# Editing a minibinder against tyrosine recombinase XerD

The target is the tyrosine recombinase XerD from Bacillus.

Target sequence: MASIHPYKTSKGKQKYFVAYDVYDENGERHQKKKRGFDKKKDAKEFIAEVESAINKGMYIQTPKITVNDYLERWLEVKSINIGSQTVTLYKNSLKNYIYPYIGDILLANLKTEHINNFIHALYTKDRGKGKIGYAYKTIKRSHEIVSAALDYGVDNKLIKTNVAKKAILPKEPKRKRIDVWDLEQANQFLETSKEDEQNRYHLAYAIAIICGMRQGEILGLTWKDVDLEDNLLYVEQTLSHDGKEILDDTKTKKSRRTIEFSESLADQFRQQKKIIESEKEKFGDDYQDQDLVICTELGNPINARNVLRKQAKLMKKAGVPKITFHDLRHVHASLMLYFGHDIKEISERLGHAKSSFTYDTYVHIMSKTKKKLIDNLQRSIKL

Starting binder sequence: MDIYEKLSANPNITDEEIVKILRQASREGKEEDAYDVINVMDWRGMLDDKVTVSKVDGVRFVEFR

The two are predicted to dock like this:
């Protein structure tokens, strides 16, 4: 229940204050007073507004602090849950990209238009030497910091809404790029992989690059799946991640396909078969023959973690960019495009259900490849 | 246990939870953790048609398709 009380100022003027109840997020009662009403009518209007907000469960009392002070307070709380390097990144973003534009605005007065103006200022800043604006990632990170701090304020009943959520961001660059090697880098990796005498996984990397197969499909290959007369791979099963079973379940895998490969890769399959026969003789009854193409020296499934560790060492040794094992499929697709193969053929080799998925993934590489194809045509035709 | 082993040993983790872990590792600049999470996502069959992972100027973007 709210009440109105007269009082006199030190100068003898009669004014009014309102005493009223508010409830915090735990439902606990707190009495508040608002002073300085000149007319009783104004105090009554305030009571009506407060009671309406309380009845709707929407009354929020925002502290009278700047965005700068609020963000510093928020970062102190947030720093408990994040690493020290991340705290440093946030502090730098606050100092360089946020405080200069919105830091002096009172939190209670912060509007979406202030966020839009801040983003636009970052996007259009003349940085000198022909550079206009900050990078998309810098602008996006700065916006995300402000938005996260305002979400915290909403969650803790300090503000009603997160005004940064409806902000207008610059257009994200259309190119969601995948990291791929060019032809020279792919060759350098494969040469380094082949020459490493302690590398048991060279054939696995070669299959990934030449055939575009998934890691589990490669590690699950048996010799029944390899036709060395016609140079065909039959992709019909995968190795489970723990290496304990071969999965051929229509619920989990539906991308059965046949992949043609080069005679060069066929020679590497033949070499692998020789190695395996040598290991069968060396280890005798200790050898666990499971018909695997890629296996331990005792014939058991490979530990996938070791393939990844060796790949990382080989990439460093070869001086090529670090990419994931899955990115070797992207290398395959990129090389197929480089040599003029169409999207449908690539989609079939990769085991994509729809050619549109393959197109969407590799469209940015296709633009670069078009010039290469025209240059090759011109070299082949005398003008 | 490192992040690769933790995720590999958790049969009940969801694709949405793994994506959140990747986004956090990327935001924190933990590139080795991000690399390991992506490799687990590969084994789960996420990288072909469930999610897209891309990289622009060292920043990773992860989207459900």
């Amino acid at each position: 229940m709210a009440s109105i009380h007269p009082y006199k100022t030190s100068k003898g003027k009669q004014k009014y204050f309102v005493a009223y109840d508010v409830y915090d997020e735990n439902g606990e009662r707190h009495q508040k007073k608002k002073r300085g009403f000149d007319k009783k009518k104004d105090a009554k209007e305030f009571i009506a507004e407060v009671e309406s907000a309380i009845n709707k469960g929407m009354y929020i009392q925002t502290p009278k602090i700047t965005v700068n002070d609020y963000l510093e307070r928020w970062l102190e709380v947030k720093s408990i849950n994040i690493g020290s390097q991340t705290v440093t990144l946030y502090k730098n973003s606050l100092k360089n990209y946020i405080y200069p534009y919105i830091g002096d605005i009172l939190l209670a007065n912060l509007k979406t238009e202030h966020i839009n103006n801040f983003i636009h200022a970052l996007y259009t800043k003349d940085r000198g030497k022909g550079k206009i604006g900050y990078a998309y990632k810098t602008i996006k990170r700065s916006h995300e910091i402000v938005s996260a701090a305002l979400d915290y304020g909403v969650d803790n009943k300090l503000i009603k809404t997160n005004v940064a959520k409806k902000a207008i961001l610059p257009k994200e660059p259309k190119r969601k790029r995948i990291d791929v090697w060019d032809l020279e880098q792919a060759n350098q990796f494969l040469e380094t992989s082949k020459e490493d005498e302690q590398n048991r996984y060279h054939l696995a990397y070669a299959i990934a690059i030449i055939c575009g197969m998934r890691q589990g499909e490669i590690l699950g290959l048996t010799w029944k799946d390899v036709d060395l007369e016609d140079n065909l791979l039959y992709v019909e099963q995968t190795l489970s991640h723990d290496g304990k079973e071969i999965l051929d379940d229509t619920k989990t895998k539906k991308s059965r396909r046949t992949i043609e490969f080069s005679e060069s890769l066929a020679d590497q399959f033949r070499q692998q078969k020789k190695i395996i026969e040598s290991e069968k003789e060396k280890f005798g009854d200790d050898y666990q023959d499971q018909d695997l193409v890629i296996c331990t020296e005792l014939g058991n499934p490979i530990n996938a973690r070791n393939v990844l560790r060796k790949q990382a060492k080989l990439m460093k040794k070869a001086g090529v960019p670090k990419i994931t094992f899955h990115d070797l499929r992207h290398v395959h697709a990129s090389l197929m495009l480089y040599f003029g193969h169409d999207i449908k053929e690539i989609s079939e080799r990769l085991g994509h259900a729809k050619s549109s998925f393959t197109y969407d993934t590799y469209v940015h590489i296709m633009s670069k490849t078009k010039k290469k194809l025209i240059d090759n045509l011109q070299r082949s035709i005398k003008l | 246990m490192d992040i690769y082993e933790k995720l590999s040993a958790n049969p009940n983790i969801t694709d949405e939870e793994i994506v959140k872990i990747l986004r956090q590792a990327s935001r924190e600049g933990k590139e080795e953790d991000a690399y390991d999470v992506i490799n687990v996502m590969d084994w789960r069959g996420m990288l072909d048609d469930k999610v897209t992972v891309s990289k622009v100027d060292g920043v990773r973007f992860v989207e459900f398709r």

All structures and outcomes here are computed predictions, and none has been tested by experiment.

## The binder's third helix

Q: Does N39E make the starting design a better or a worse binder?

A: A better one, by prediction. Asn39, in the binder's third helix, rests against target Leu308. Glu39 keeps that contact, adds target Thr324 and Phe325, and hydrogen bonds to the backbone of target Phe325 and His326. The longer side chain probably helps by bringing a carboxylate within reach of backbone NH groups. The binder shifts, and its Tyr35 loses touch with target Ile323. This candidate becomes the baseline, the design on which further edits are made.

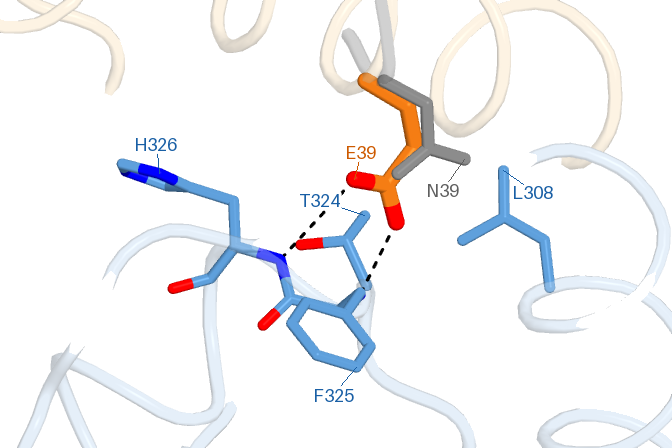
Close-up of N39E, with the old side chain in gray, the new one in orange, and target Leu308, Thr324, Phe325 and His326 in blue. Each close-up shows one of several predicted models, with close polar atoms joined by dashes; only those that persist from model to model count as bonds in the text.

Q: Is binding to the target lower or higher after Y35M?

A: Higher, the prediction says. Binder Tyr35, one turn from Glu39, lies against target Lys322 and Thr324. Met35 touches both and recovers the contact with target Ile323. A flexible, nonpolar side chain seems to follow this surface better than a rigid ring does. Y35M joins N39E in the baseline.

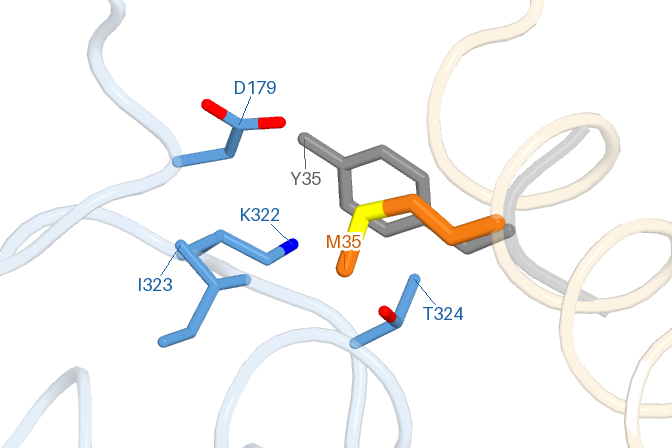
Close-up of Y35M with target Asp179, Lys322, Ile323 and Thr324.

## The first strand and the contacts around target Arg214

Q: Does binding survive K55R intact?

A: Yes, and it is predicted to improve. Lys55, on the binder's first strand, leans on target Ile178. In a shifted pose, Arg55 instead lies against target Asp179 and forms a salt bridge with it, while its backbone hydrogen bonds to that of target Arg177. Binder Val56 also gains a contact with target Lys176. Arginine's broad guanidinium group pairs well with carboxylates, and the gains apparently outweigh bringing binder Glu31 near the like charge of target Asp179. The baseline now carries N39E/Y35M/K55R.

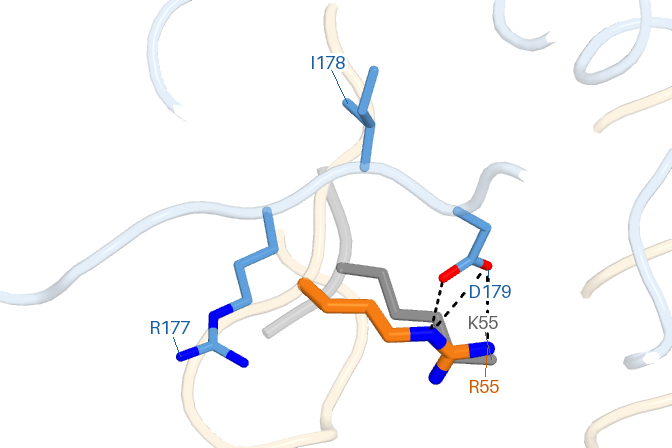
Close-up of K55R with target Arg177, Ile178 and Asp179.

Q: Does D48N turn the baseline into a better or a worse binder?

A: A far worse one, as modelled. Asp48, in a binder loop, forms a salt bridge with target Arg214. Asn48 only grazes target Arg214, Arg329, His352 and Phe357. The pose changes too, and binder Arg55 loses its backbone hydrogen bond. Since asparagine is nearly the same size as aspartate, the missing charge is the likely cause. Asp48 stays.

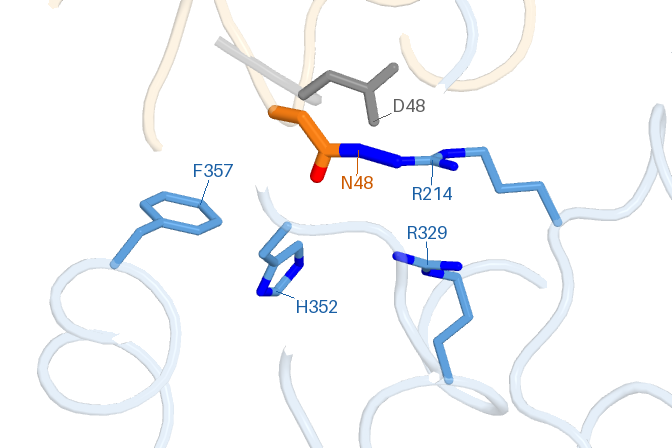
Close-up of D48N, with the old binder laid onto the new pose, showing target Arg214, Arg329, His352 and Phe357.

Q: Is binding lower or higher after W43Y?

A: Predicted binding is much lower. Trp43, in the binder's third helix, nestles against target Gln215, Gly216, Ser240, His241 and Ala304, and hydrogen bonds to Gln215. Tyr43 keeps those neighbors but bonds to the backbone of target Leu239 instead. The binder moves, and its Ile38 comes off target Thr324. This suggests that the indole's shape and hydrogen bond matter beyond simply being aromatic. The baseline keeps Trp43.

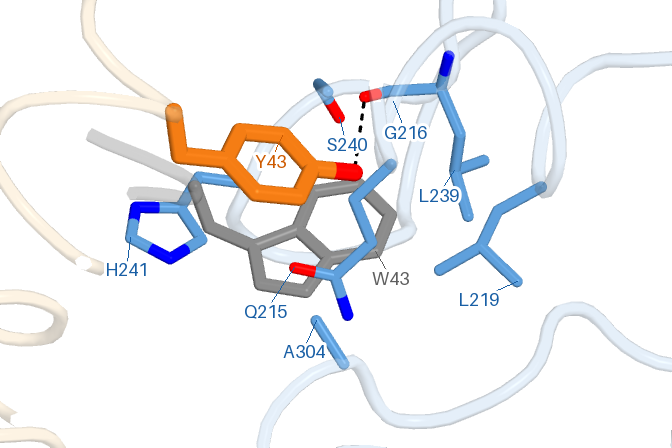
Close-up of W43Y with target Gln215, Gly216, Leu219, Leu239, Ser240, His241 and Ala304.

Q: Does binding come through V56W intact?

A: No, it is predicted to weaken sharply. Val56, on the binder's first strand, sits against target Lys174 and Lys176, whereas Trp56 finds no lasting partner. The binder repositions, losing both the Arg55 backbone bond and the salt bridge from its Arg60 to target Asp179. Valine is compact and suits a strand, while the large ring may not fit beside this target loop. The edit is dropped.

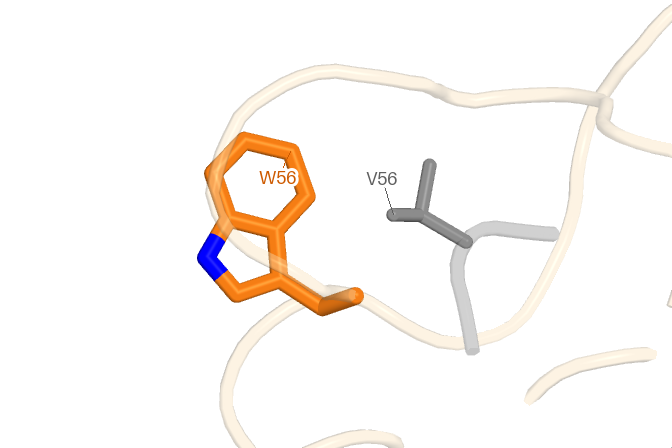
Close-up of V56W, with the old binder laid onto the new pose and no target residue near enough to draw.

## Helix and strand positions facing target Leu308 and Asp179

Q: Is the binder better or worse with E39I?

A: Far worse, according to the prediction. Binder Ile39 still touches target Leu308, but in an altered pose it trades target Thr324 and Phe325 for Ala304 and Arg305. A hydrocarbon side chain cannot make Glu39's hydrogen bonds to the target backbone. The original asparagine lacks them too, which supports the idea that they give glutamate its advantage. Glu39 stays.

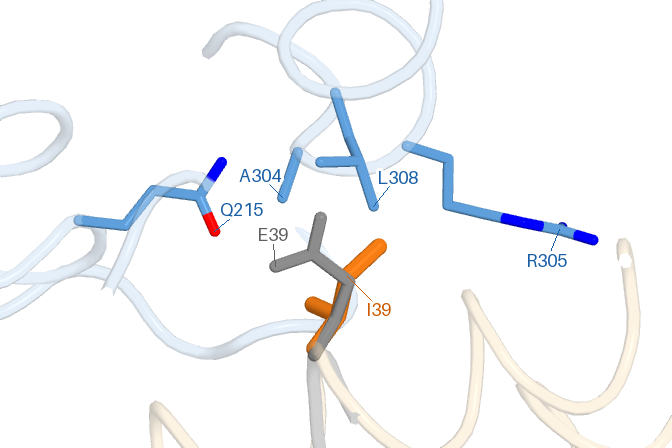
Close-up of E39I, with the old binder laid onto the new pose, showing target Gln215, Ala304, Arg305 and Leu308.

Q: Does R60G lower or raise binding?

A: It lowers computed binding greatly. Arg60, on the binder's second strand, forms a salt bridge with target Asp179, while Gly60 holds no stable contact. The pose shifts, and binder Arg55 loses its backbone bond and its packing against target Asp179, though it gains a salt bridge with target Asp327. Arg60 therefore appears to help hold the strands in place, and it is retained.

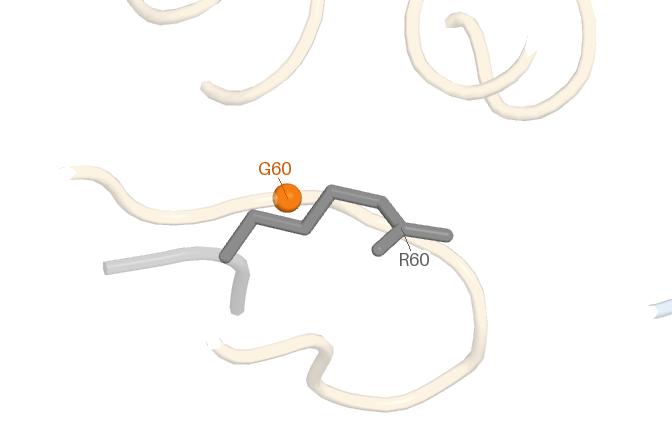
Close-up of R60G, with the old binder laid onto the new pose and no target residue within drawing range.

Q: Does binding survive R55N intact?

A: No, it is expected to weaken. Binder Arg55 engages target Arg177 and Asp179, but Asn55 only brushes Arg177. As the binder moves, its Arg60 also loses the salt bridge to target Asp179. Asparagine is short and neutral, and lysine also does less well than arginine, so reach and shape probably count along with charge. The baseline is unchanged.

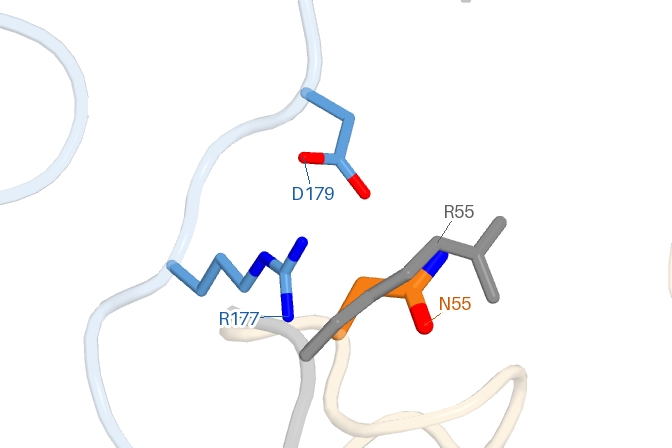
Close-up of R55N with target Arg177 and Asp179.

## The patch around target Lys322 and the binder's C-terminal segment

Q: Does M35T give a better or a worse binder?

A: A worse one, by prediction. Binder Met35 spans target Lys322, Ile323 and Thr324, while Thr35 reaches only Thr324. The salt bridges from binder Glu32 to target Lys322 and from binder Arg60 to target Asp179 also disappear. Threonine is probably too short to cover the patch, and its branched side chain is less suited to a helix. Met35 stays.

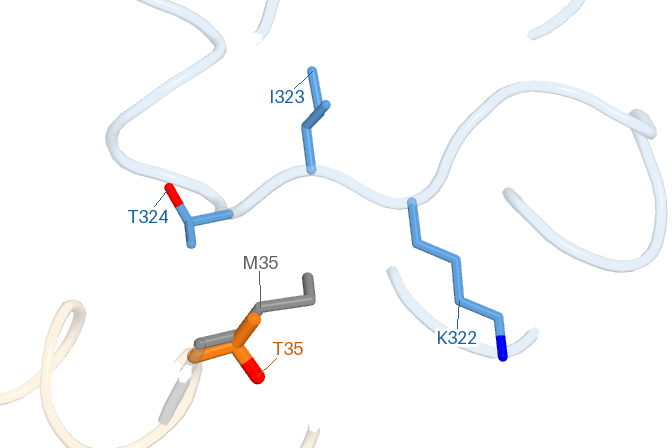
Close-up of M35T with target Lys322, Ile323 and Thr324.

Q: Is binding lower or higher after E63R?

A: Modelled binding is lower. Glu63, on the binder's second strand, forms a salt bridge with target Lys176. Arg63 has no consistent contact, and in the shifted pose binder Val56 leaves that lysine as well. This target loop is rich in lysine and arginine, so it plausibly repels the new positive charge. The candidate is set aside.

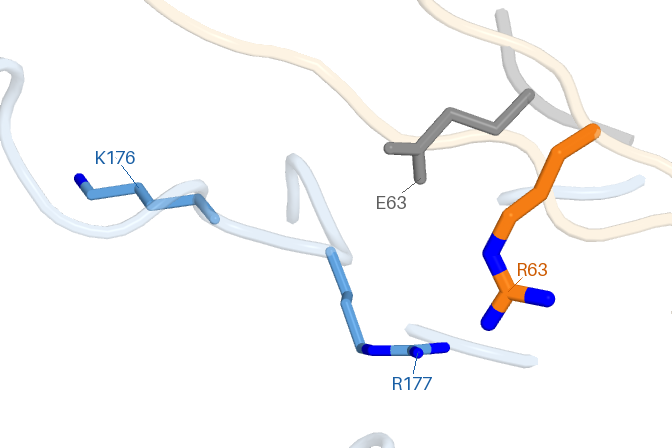
Close-up of E63R with target Lys176 and Arg177.

Q: Does binding hold up under R60E?

A: No, it weakens in the prediction. Binder Glu60 loses arginine's salt bridge with target Asp179 and finds no replacement. The binder settles differently, with its Arg27 against target Glu144 and its Glu28 against target Thr86 and Tyr90. Both replacements at position 60 point to the value of a positive charge. Glycine may cost more because it also loosens the strand. The baseline keeps Arg60.

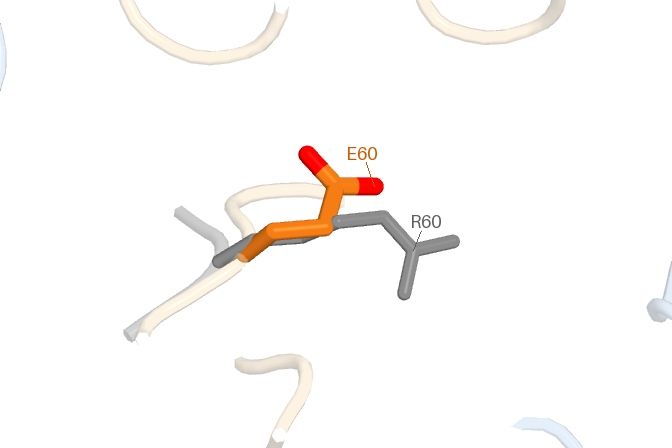
Close-up of R60E, with the old binder laid onto the new pose and no target residue close enough to show.

Q: Does R65F make the binder better or worse?

A: It is predicted to be far worse. Neither Arg65 nor Phe65, at the binder's C-terminus, keeps a regular contact with the target. Yet the pose changes: binder Arg55 loses its backbone bond, and binder Val51, Arg60 and Val62 meet target Ile343, Leu337 and Ala333, respectively. Contacts at position 65 do not explain this result. Arg65 stays.

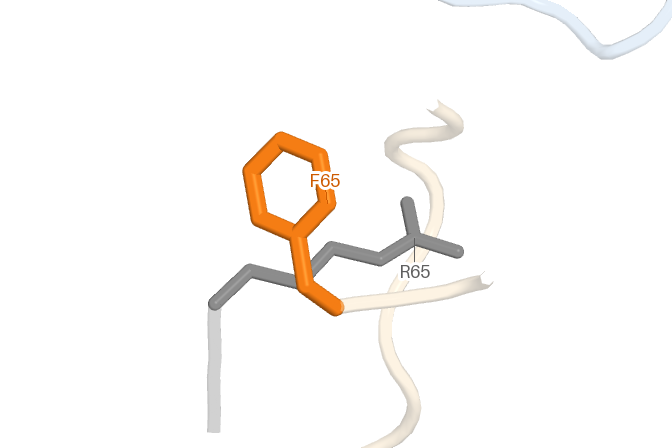
Close-up of R65F, with the old binder laid onto the new pose and no target residue near enough to draw.

Q: Does binding fall or rise with M35E?

A: Predicted binding falls steeply. Binder Glu35 still touches target Lys322 and Thr324 and even forms a salt bridge with the lysine, but it misses target Ile323. The binder shifts, losing its Ile38 contact with target Thr324 and the Arg55 backbone bond. With Glu39 in place, methionine is the only residue tried here that reaches target Ile323, so nonpolar coverage seems worth more than an added charge pair. The edit is not kept.

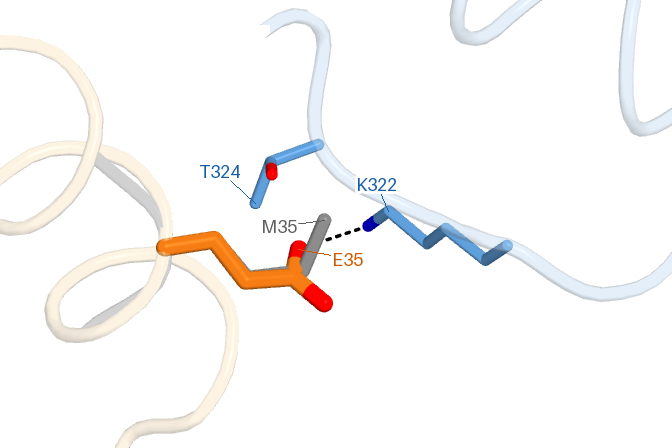
Close-up of M35E, with the old binder laid onto the new pose, showing target Lys322 and Thr324.

## The whole interface

The best candidate is Y35M/N39E/K55R. It is predicted to bind far better than the starting design, and its interface is modelled with confidence.

Final binder sequence: MDIYEKLSANPNITDEEIVKILRQASREGKEEDAMDVIEVMDWRGMLDDKVTVSRVDGVRFVEFR

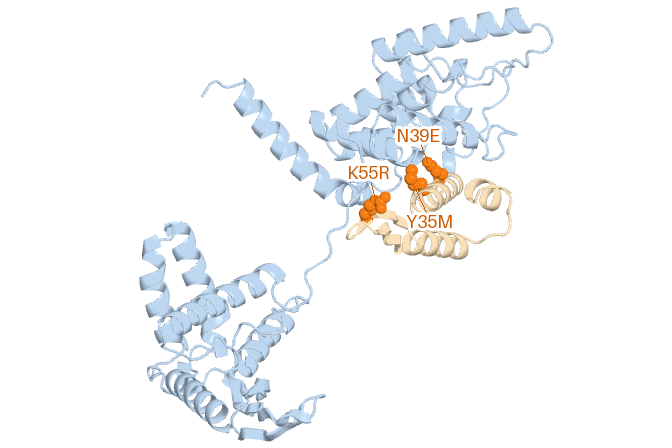
The whole final complex, with the target in pale blue, the binder in pale orange and the side chains that differ from the start as orange spheres.

On the binder's third helix, the predictions favor a flexible, nonpolar methionine at 35 across target Lys322 to Thr324, a glutamate at 39 to bond with the backbone of target Phe325 and His326, and a tryptophan at 43 beside target Gln215. In the following loop, they favor a negative charge at 48 for target Arg214.

On the binder's strands, they favor matching the target loop's charges: arginines at 55 and 60 for target Asp179, and glutamate at 63 for target Lys176, with a compact valine at 56.

The predictions argue against removing or reversing these charges, adding bulk at 56, using tyrosine at 43, or placing a short or acidic residue at 35. They also favor keeping binder Arg65 over phenylalanine, although it has no lasting target contact in the best candidate.